# Mutations of an antibody Fv against an antibiotic biosynthesis monooxygenase

The target is an antibiotic biosynthesis monooxygenase from a Hydrogenedentes bacterium, possibly a single domain of that protein. The site spans a helical surface and the adjoining loop and strand.

Target sequence: MISVIAKIPLQEGKADEFTEAFKEVAKGVATEEGNFLYSLNFSKKEPDLAVIMERYQDKEALGVHSESDHYKAFGPRIKDLVAGPPEVVIMKEIIVA

Starting Fv: VH: QVQLQQPGTELVKPGASVKLSCKASGYNFTYYSFHWVKQRPGQGLEWIGHISLILDLINYNEKFKRMATLTVDKSSSTAYMQLSSLTSEDSAVYYCARDDPLLTYGMEYWGQGTSVTVSS VL: EIQMTQTTSSLSASLGDRVTISCRASQDISKSLNWYQQKPDGTVKLLIYYTSYLESGVPSRFSGSGSGTDYSLTISNLEQEDIATYFCQQDKGRPWTFGGGTKLEIK

Backbone model:
Amino acid sequence: MISVIAKIPLQEGKADEFTEAFKEVAKGVATEEGNFLYSLNFSKKEPDLAVIMERYQDKEALGVHSESDHYKAFGPRIKDLVAGPPEVVIMKEIIVA
Amino acid sequence: QVQLQQPGTELVKPGASVKLSCKASGYNFTYYSFHWVKQRPGQGLEWIGHISLILDLINYNEKFKRMATLTVDKSSSTAYMQLSSLTSEDSAVYYCARDDPLLTYGMEYWGQGTSVTVSS
Amino acid sequence: EIQMTQTTSSLSASLGDRVTISCRASQDISKSLNWYQQKPDGTVKLLIYYTSYLESGVPSRFSGSGSGTDYSLTISNLEQEDIATYFCQQDKGRPWTFGGGTKLEIK
Repeated sequence: MISVIAKIPLQEGKADEFTEAFKEVAKGVATEEGNFLYSLNFSKKEPDLAVIMERYQDKEALGVHSESDHYKAFGPRIKDLVAGPPEVVIMKEIIVA
Repeated sequence: QVQLQQPGTELVKPGASVKLSCKASGYNFTYYSFHWVKQRPGQGLEWIGHISLILDLINYNEKFKRMATLTVDKSSSTAYMQLSSLTSEDSAVYYCARDDPLLTYGMEYWGQGTSVTVSS
Repeated sequence: EIQMTQTTSSLSASLGDRVTISCRASQDISKSLNWYQQKPDGTVKLLIYYTSYLESGVPSRFSGSGSGTDYSLTISNLEQEDIATYFCQQDKGRPWTFGGGTKLEIK
């Protein structure tokens, strides 16, 4: 199993628009057999930093996600909401409780 | 100021190999994917393959799989493509390009291309 | 593999004209279609991504449209700097493939 954290800095005041775009991509992600988590998160301290937490069966499942129609439609919808380059960390799950 | 720097020309003998470089500057090298594209004189563009550092994947167009090898050197922010067993059909301009794997998928920035000439 | 067809290989137009360049895919590509400009000196630039989104720094006289298998690039108010070859490209399915290009010349 692998985990992904994607940190996406947003332009000020764009969190609601981003959330609407995320709702659409999340519907598509729900159809992916190899995905086990796809959540959008904001903290109070950083209200303009979108954090997406993701879990996949393996690297192949992440590849399927990254080439899906719903994922390819998502990026263009959010490009003008983003304030800087996303930060993505891919990790091997060692222990899960 | 994203820049992809490629050498201008390479002269190669038939049957030999060449290793083409693409030095990246002005951005986080490990986030993006690097593509290689062939263009023969007066002809269209052919996708050779790409290397995704985020996904740790290399994908090739089957047409080029036997002759092209894609690698990266993270410490120098340089992508490489080795072409082997060259023939005159391999004389072309070879571009490197990068995409944003999360936002656009389009090849946003291109190098100026390396002109490879295969002749005896 | 998905084939991309630009039936017009060469197009002549006058300054100020509106031109449309067509691109057809051999199967539905779900708007996963980009447009590139190649200048005579070999310089290549992304113009349009995902059918209709304008890349940063590209003049607003460029626009894209389409769906399914049929796509187009429109250049309004043609300028001298628009002399180039225009390529469509799909990224729906590997291998990524390009159209044959449309060379735009000014009369």

All structures and binding effects described here are computed; none is measured. Binder residues are marked HC (heavy chain) or LC (light chain) and numbered sequentially along each chain; unmarked residues belong to the target. Each round modifies the baseline, the best design so far.

## Round 1

HC L102->K replaces a CDR-H3 leucine that rests against Y71 and P86. If the binder takes on this mutation, its engagement will likely be severely impaired. No reliable complex emerges, plausibly because these ring side chains offer a buried charge little compensation. The baseline stands.

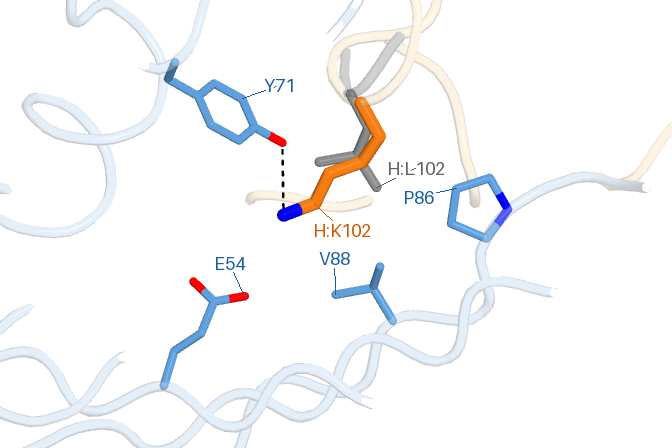
HC L102->K is shown near E54, Y71, P86 and V88, with the old side chain gray, the new one orange and target residues blue. In every panel, a dashed line is a polar contact in that particular model; a bond that most other predictions lack is treated as absent in the text.

## Round 2

HC L57->V and LC S32->D alter residues that graze K59 and K72, respectively. Introducing both is predicted to lower binding sharply. The binding mode becomes uncertain, leaving no contacts to explain the loss, and the pair is discarded.

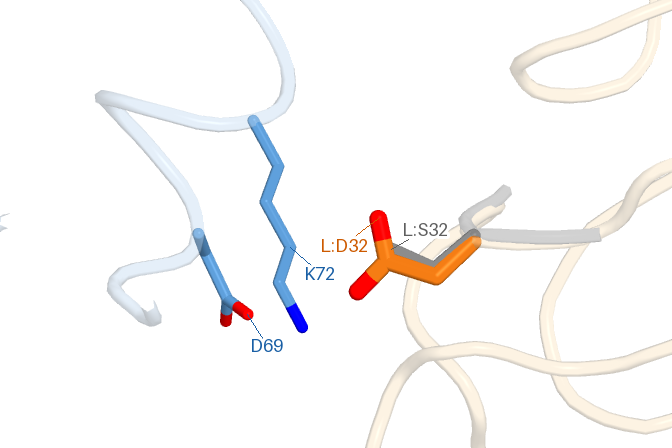
LC S32->D is shown with D69 and K72.

## Round 3

HC D100->Y, at a CDR-H3 position without stable target contact, accompanies LC S32->D, beside K72. The pair greatly weakens predicted binding and is dropped. Again no dependable pose results. The aspartate shared with round 2 might be repelled by nearby D69, although it is never tested alone.

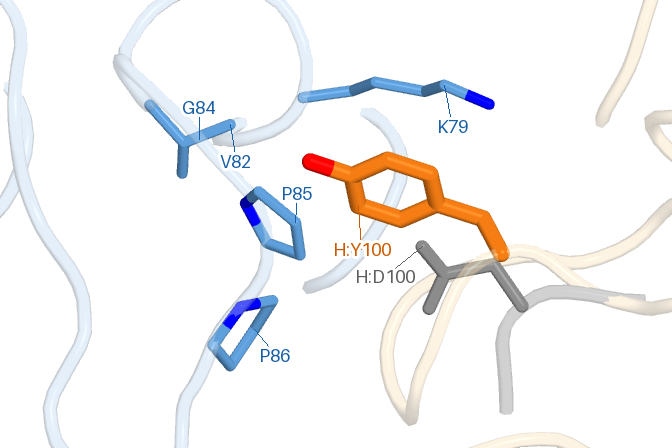
HC D100->Y is shown with K79, V82, G84, P85 and P86.

## Round 4

HC Y31->Q, HC D100->Y and HC L103->F are combined. Beforehand, HC Y31 lies against P86, HC D100 has no lasting partner, and HC L103 contacts I78. If the binder takes on all three, its engagement will likely be enhanced, and they enter the baseline.

HC Q31 hydrogen-bonds to the V88 backbone, HC Y100 brushes V82, G84 and P86, and HC F103 meets Y71, F74, G75 and I78. Broader nonpolar coverage and the new bond may both help, but their contributions cannot be separated. HC D100->Y is evidently tolerable in this setting, adding to the suspicion of LC S32->D.

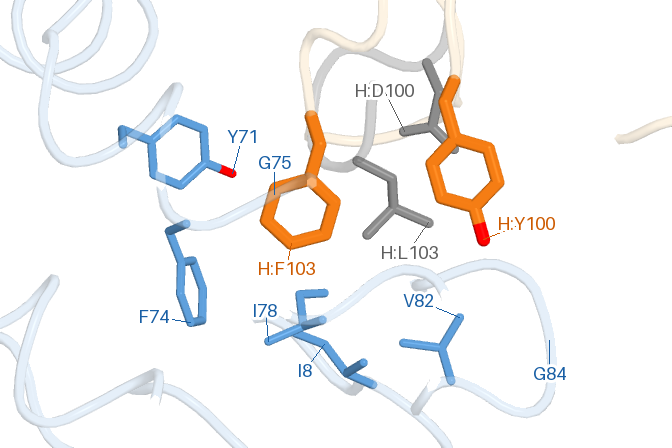
HC L103->F and HC D100->Y are shown with I8, Y71, F74, G75, I78, V82 and G84.

## Round 5

HC D99->V and HC G106->A change residues flanking the CDR-H3 tip, neither in regular contact with the target. Introducing them is expected to raise binding, and both are kept.

Neither new residue engages the target, but their neighbors shift. HC Y100 hydrogen-bonds to the P86 backbone, a backbone bond to Y71 passes from HC L102 to HC P101, and HC F103 trades Y71 and F74 for K79. The benefit is probably indirect, through the loop's shape or rigidity.

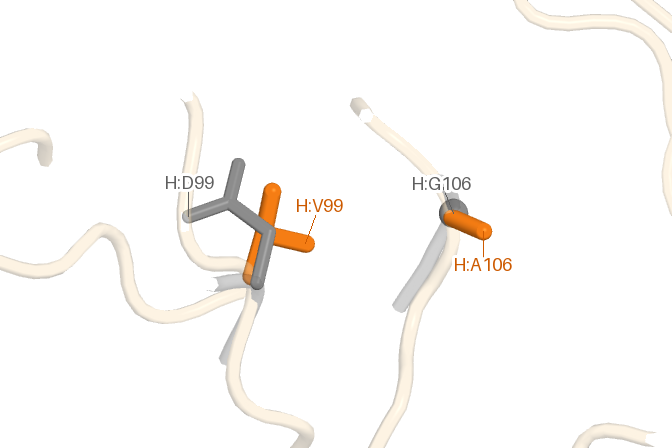
HC D99->V and HC G106->A are shown, with no target residue close enough to draw.

## Round 6

HC F103->M replaces a ring nestled against I78, K79, V82 and P86. The mutation weakens predicted binding and is not retained. Methionine only grazes Y71, and the bonds from HC Y100 to P86 and HC P101 to Y71 disappear. A flexible chain probably fills this nonpolar patch less well than a broad ring.

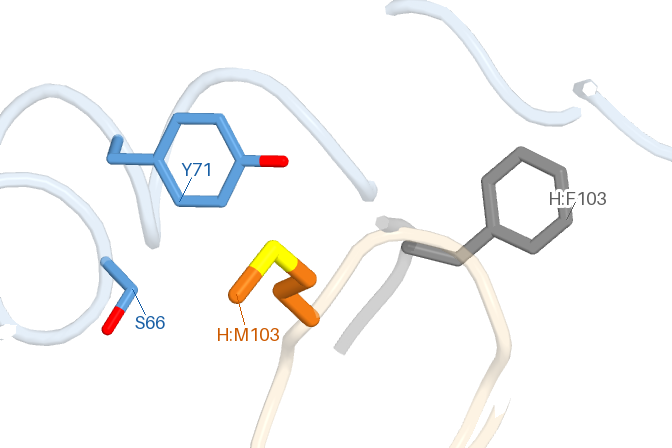
HC F103->M is shown near S66 and Y71, with the old binder superimposed on the new pose.

## Round 7

HC I54->L, HC P101->L and LC Y53->E alter, respectively, a contact with V88, a backbone hydrogen bond to Y71 and a contact with P76. If the binder takes on this set, its engagement will likely be strongly impaired, so the baseline stays.

HC L54 keeps V88, and LC E53 keeps P76 while adding a salt bridge to K79. However, HC L101 only skims S66 and Y71, HC Y105 loses its bond to the S66 backbone, and LC Y49 leaves P76 and K79. These losses appear to outweigh the new charge pair.

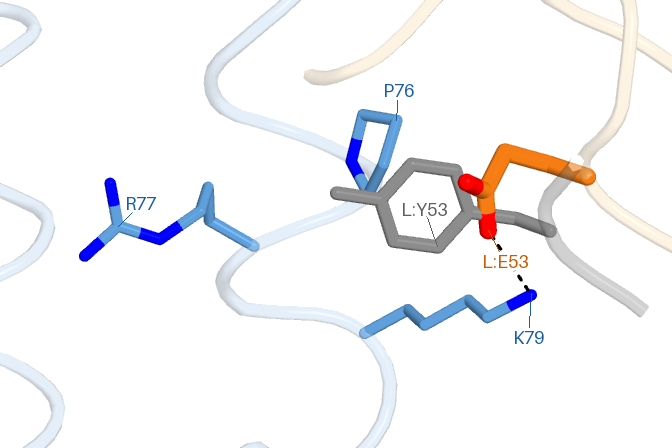
LC Y53->E is shown with P76, R77 and K79.

## Round 8

HC Q31->Y, HC I54->L and HC F103->L affect the bond to the V88 backbone, a contact with V88 and the ring covering I78, K79, V82 and P86. Introducing them is predicted to lower binding substantially, and the set is rejected.

HC Y31 lies against E87 and V88 without the hydrogen bond, HC L54 reaches V88 and I90, and HC L103 retains just I78 and P86. The two reversions to starting residues are plausible causes, since each gives up an interaction.

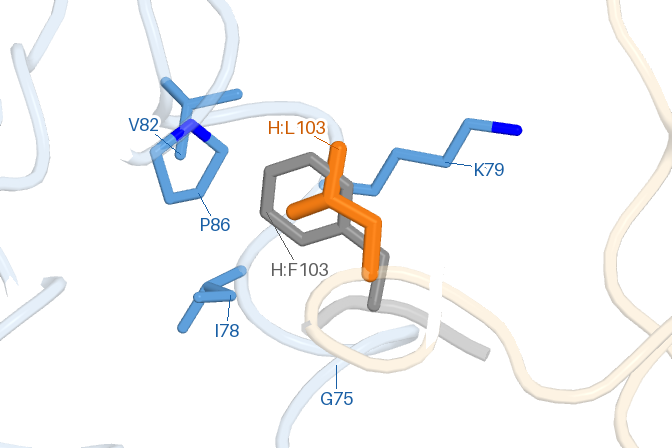
HC F103->L is shown with G75, I78, K79, V82 and P86.

## Round 9

HC Q31->Y and HC F103->L again replace the partners of the V88 backbone and the I78–P86 patch, now with HC S52->R at a position lacking steady contact. The combination greatly weakens predicted binding and is set aside.

HC R52 gains a hydrogen bond to S66 and a salt bridge to E67. Yet HC Y31 contacts only E87, HC L103 shifts to G75, I78 and K79, and HC Y100 leaves P86. Two large losses sharing the same reversions suggest that HC Q31, HC F103 or both matter.

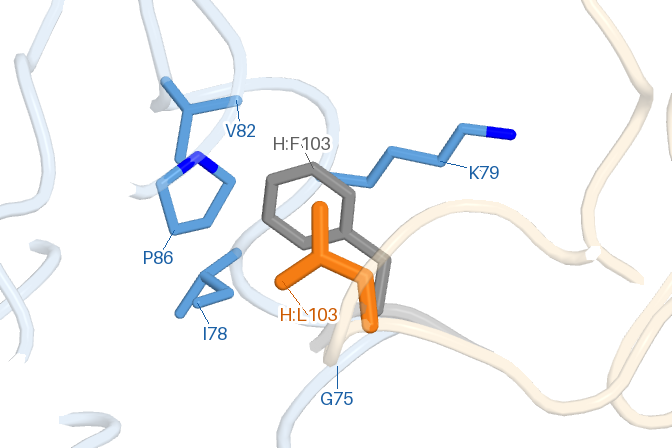
HC F103->L is shown among G75, I78, K79, V82 and P86.

## Round 10

LC Y49->R replaces a framework tyrosine lying against P76 and K79. If the binder takes on this mutation, its engagement will likely be severely impaired. No trustworthy pose is found, and the tyrosine stays. Arginine presumably sacrifices ring packing while bringing positive charge close to K79.

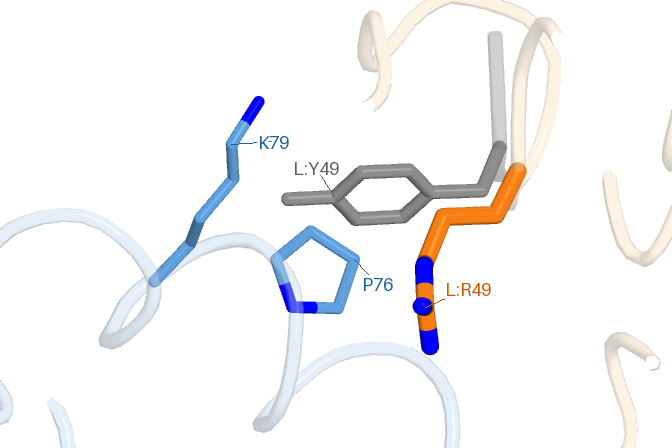
LC Y49->R is shown with P76 and K79.

## Round 11

LC R94->K changes the CDR-L3 residue that forms a salt bridge with E67. Introducing lysine is expected to lower binding, so arginine remains. The bridge persists, and the contacts alone do not explain the decline. Arginine's longer reach and planar guanidinium group may suit the carboxylate better.

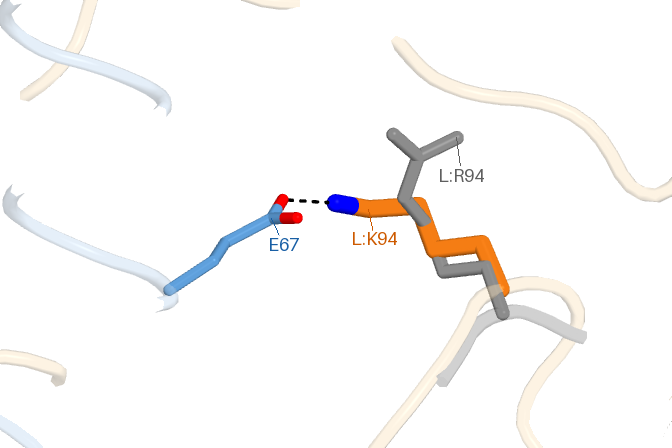
LC R94->K is shown with E67.

## Round 12

HC I54->M and HC L102->A alter residues that both contact V88, the leucine also covering P86. The pair weakens predicted binding and is not adopted. HC M54 keeps V88, whereas HC A102 reaches only P86. Reduced hydrophobic bulk is a reasonable explanation, though the methionine may contribute.

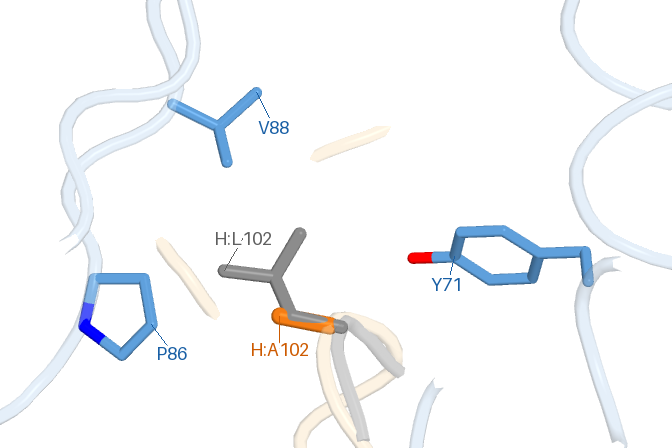
HC L102->A is shown with Y71, P86 and V88.

## Round 13

HC P101->I replaces a proline whose backbone hydrogen-bonds to Y71. If the binder takes on isoleucine here, its engagement will likely be enhanced, and the mutation joins the baseline. That bond survives, while HC Y100 loses its bond to P86 and HC F103 leaves I78. The contacts do not account for the gain.

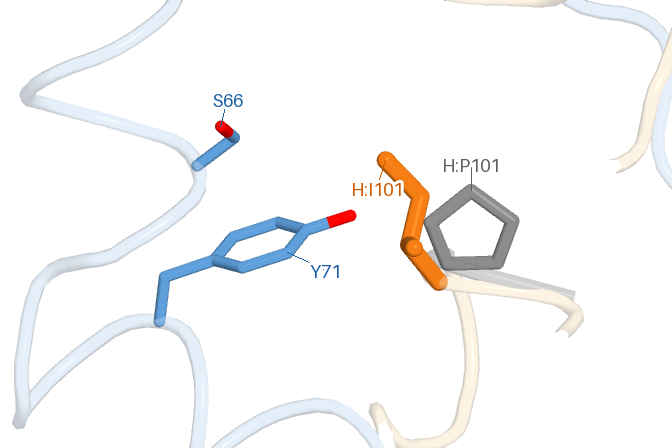
HC P101->I is shown with S66 and Y71.

## Round 14

HC I54->L, HC T104->S and LC D91->S are combined. HC I54 contacts V88, HC T104 has no consistent partner, and LC D91 makes a backbone hydrogen bond with K72. Introducing the three is predicted to raise binding, and all are carried forward.

HC L54 extends across V88 and I90, HC S104 remains unengaged, and LC S91 preserves the K72 bond. HC Y105 settles against Y71 and LC S30 hydrogen-bonds to D69, although HC I101 loses its bond to Y71. Wider strand coverage may help, but HC I54->L also appears in rounds 7 and 8, so it cannot be credited alone.

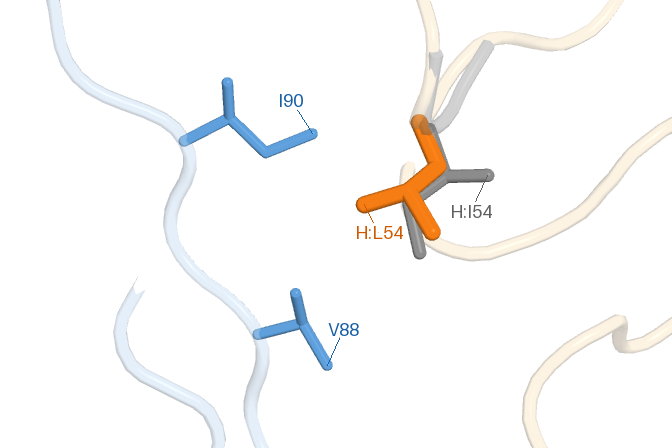
HC I54->L is shown with V88 and I90.

## Round 15

HC I101->T and LC R94->D replace a light contact with Y71 and the salt bridge to E67. The pair weakens predicted binding, leaving the baseline in place. Neither new residue holds a stable contact, and HC L102 moves from P86 and V88 to Y71. Presenting an acid to E67 is a likely liability, though not one tested in isolation.

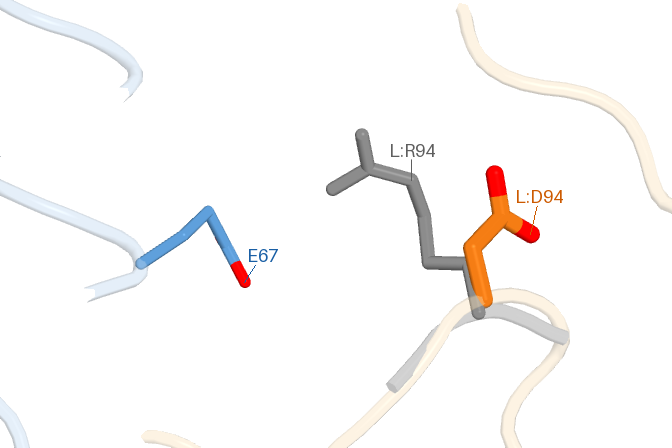
LC R94->D is shown with E67.

## Round 16

HC Y105->N, LC Y53->S and LC S91->W are combined. HC Y105 bonds to the S66 backbone and lies against Y71 and K72, LC Y53 contacts P76, and LC S91 makes the backbone bond with K72. If the binder takes on these mutations, its engagement will likely be severely impaired. No reliable complex forms in the model, and the set is discarded. Removing the aromatic rings, crowding K72 with tryptophan, or both could be responsible.

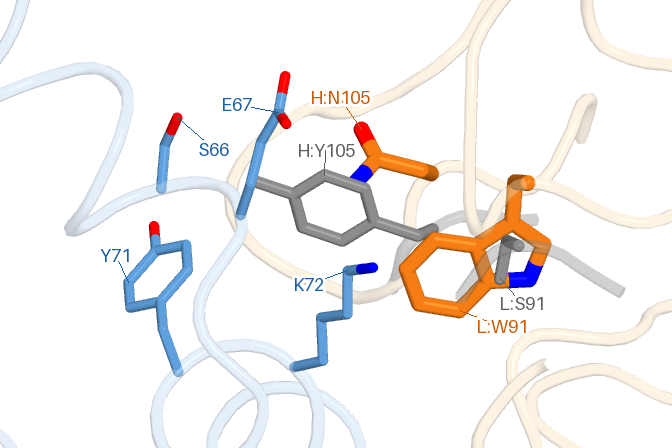
HC Y105->N and LC S91->W are shown with S66, E67, Y71 and K72.

## Final design and target preferences

The best design comes from round 14 and is predicted to bind far better than the start, with a confidently modelled interface. It carries HC Y31->Q, HC I54->L, HC D99->V, HC D100->Y, HC P101->I, HC L103->F, HC T104->S, HC G106->A and LC D91->S.

Final Fv: VH: QVQLQQPGTELVKPGASVKLSCKASGYNFTQYSFHWVKQRPGQGLEWIGHISLLLDLINYNEKFKRMATLTVDKSSSTAYMQLSSLTSEDSAVYYCARVYILFSYAMEYWGQGTSVTVSS VL: EIQMTQTTSSLSASLGDRVTISCRASQDISKSLNWYQQKPDGTVKLLIYYTSYLESGVPSRFSGSGSGTDYSLTISNLEQEDIATYFCQQSKGRPWTFGGGTKLEIK

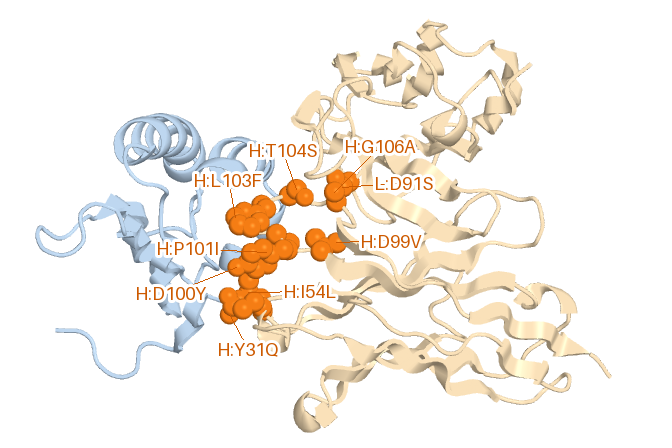
The final complex is shown with the target pale blue, the binder pale orange and side chains differing from the start as orange spheres.

The predictions favor substantial hydrophobic side chains over the target's loop and strand: HC F103 on K79, V82 and P86, HC Y100 on P86, HC L102 on P86 and V88, and HC L54 on V88 and I90. The preferred designs also have HC Q31 bonding to the V88 backbone, small nonpolar residues at HC 99 and HC 106, and isoleucine at HC 101.

On the helical surface, they retain tyrosines: HC Y105 against Y71 and K72, and LC Y49, LC Y50 and LC Y53 around P76. Complementary charges accompany these, with LC R94 meeting E67, LC K92 meeting D69, HC D56 meeting K59 and LC E55 meeting K79, although only the first is probed by mutation.

The predictions disfavor lysine at HC 102, arginine at LC 49, methionine at HC 103 and even the conservative lysine at LC 94. On evidence from combined mutations, they also argue against aspartate at LC 32 and against gaining salt bridges at the expense of existing packing and backbone hydrogen bonds.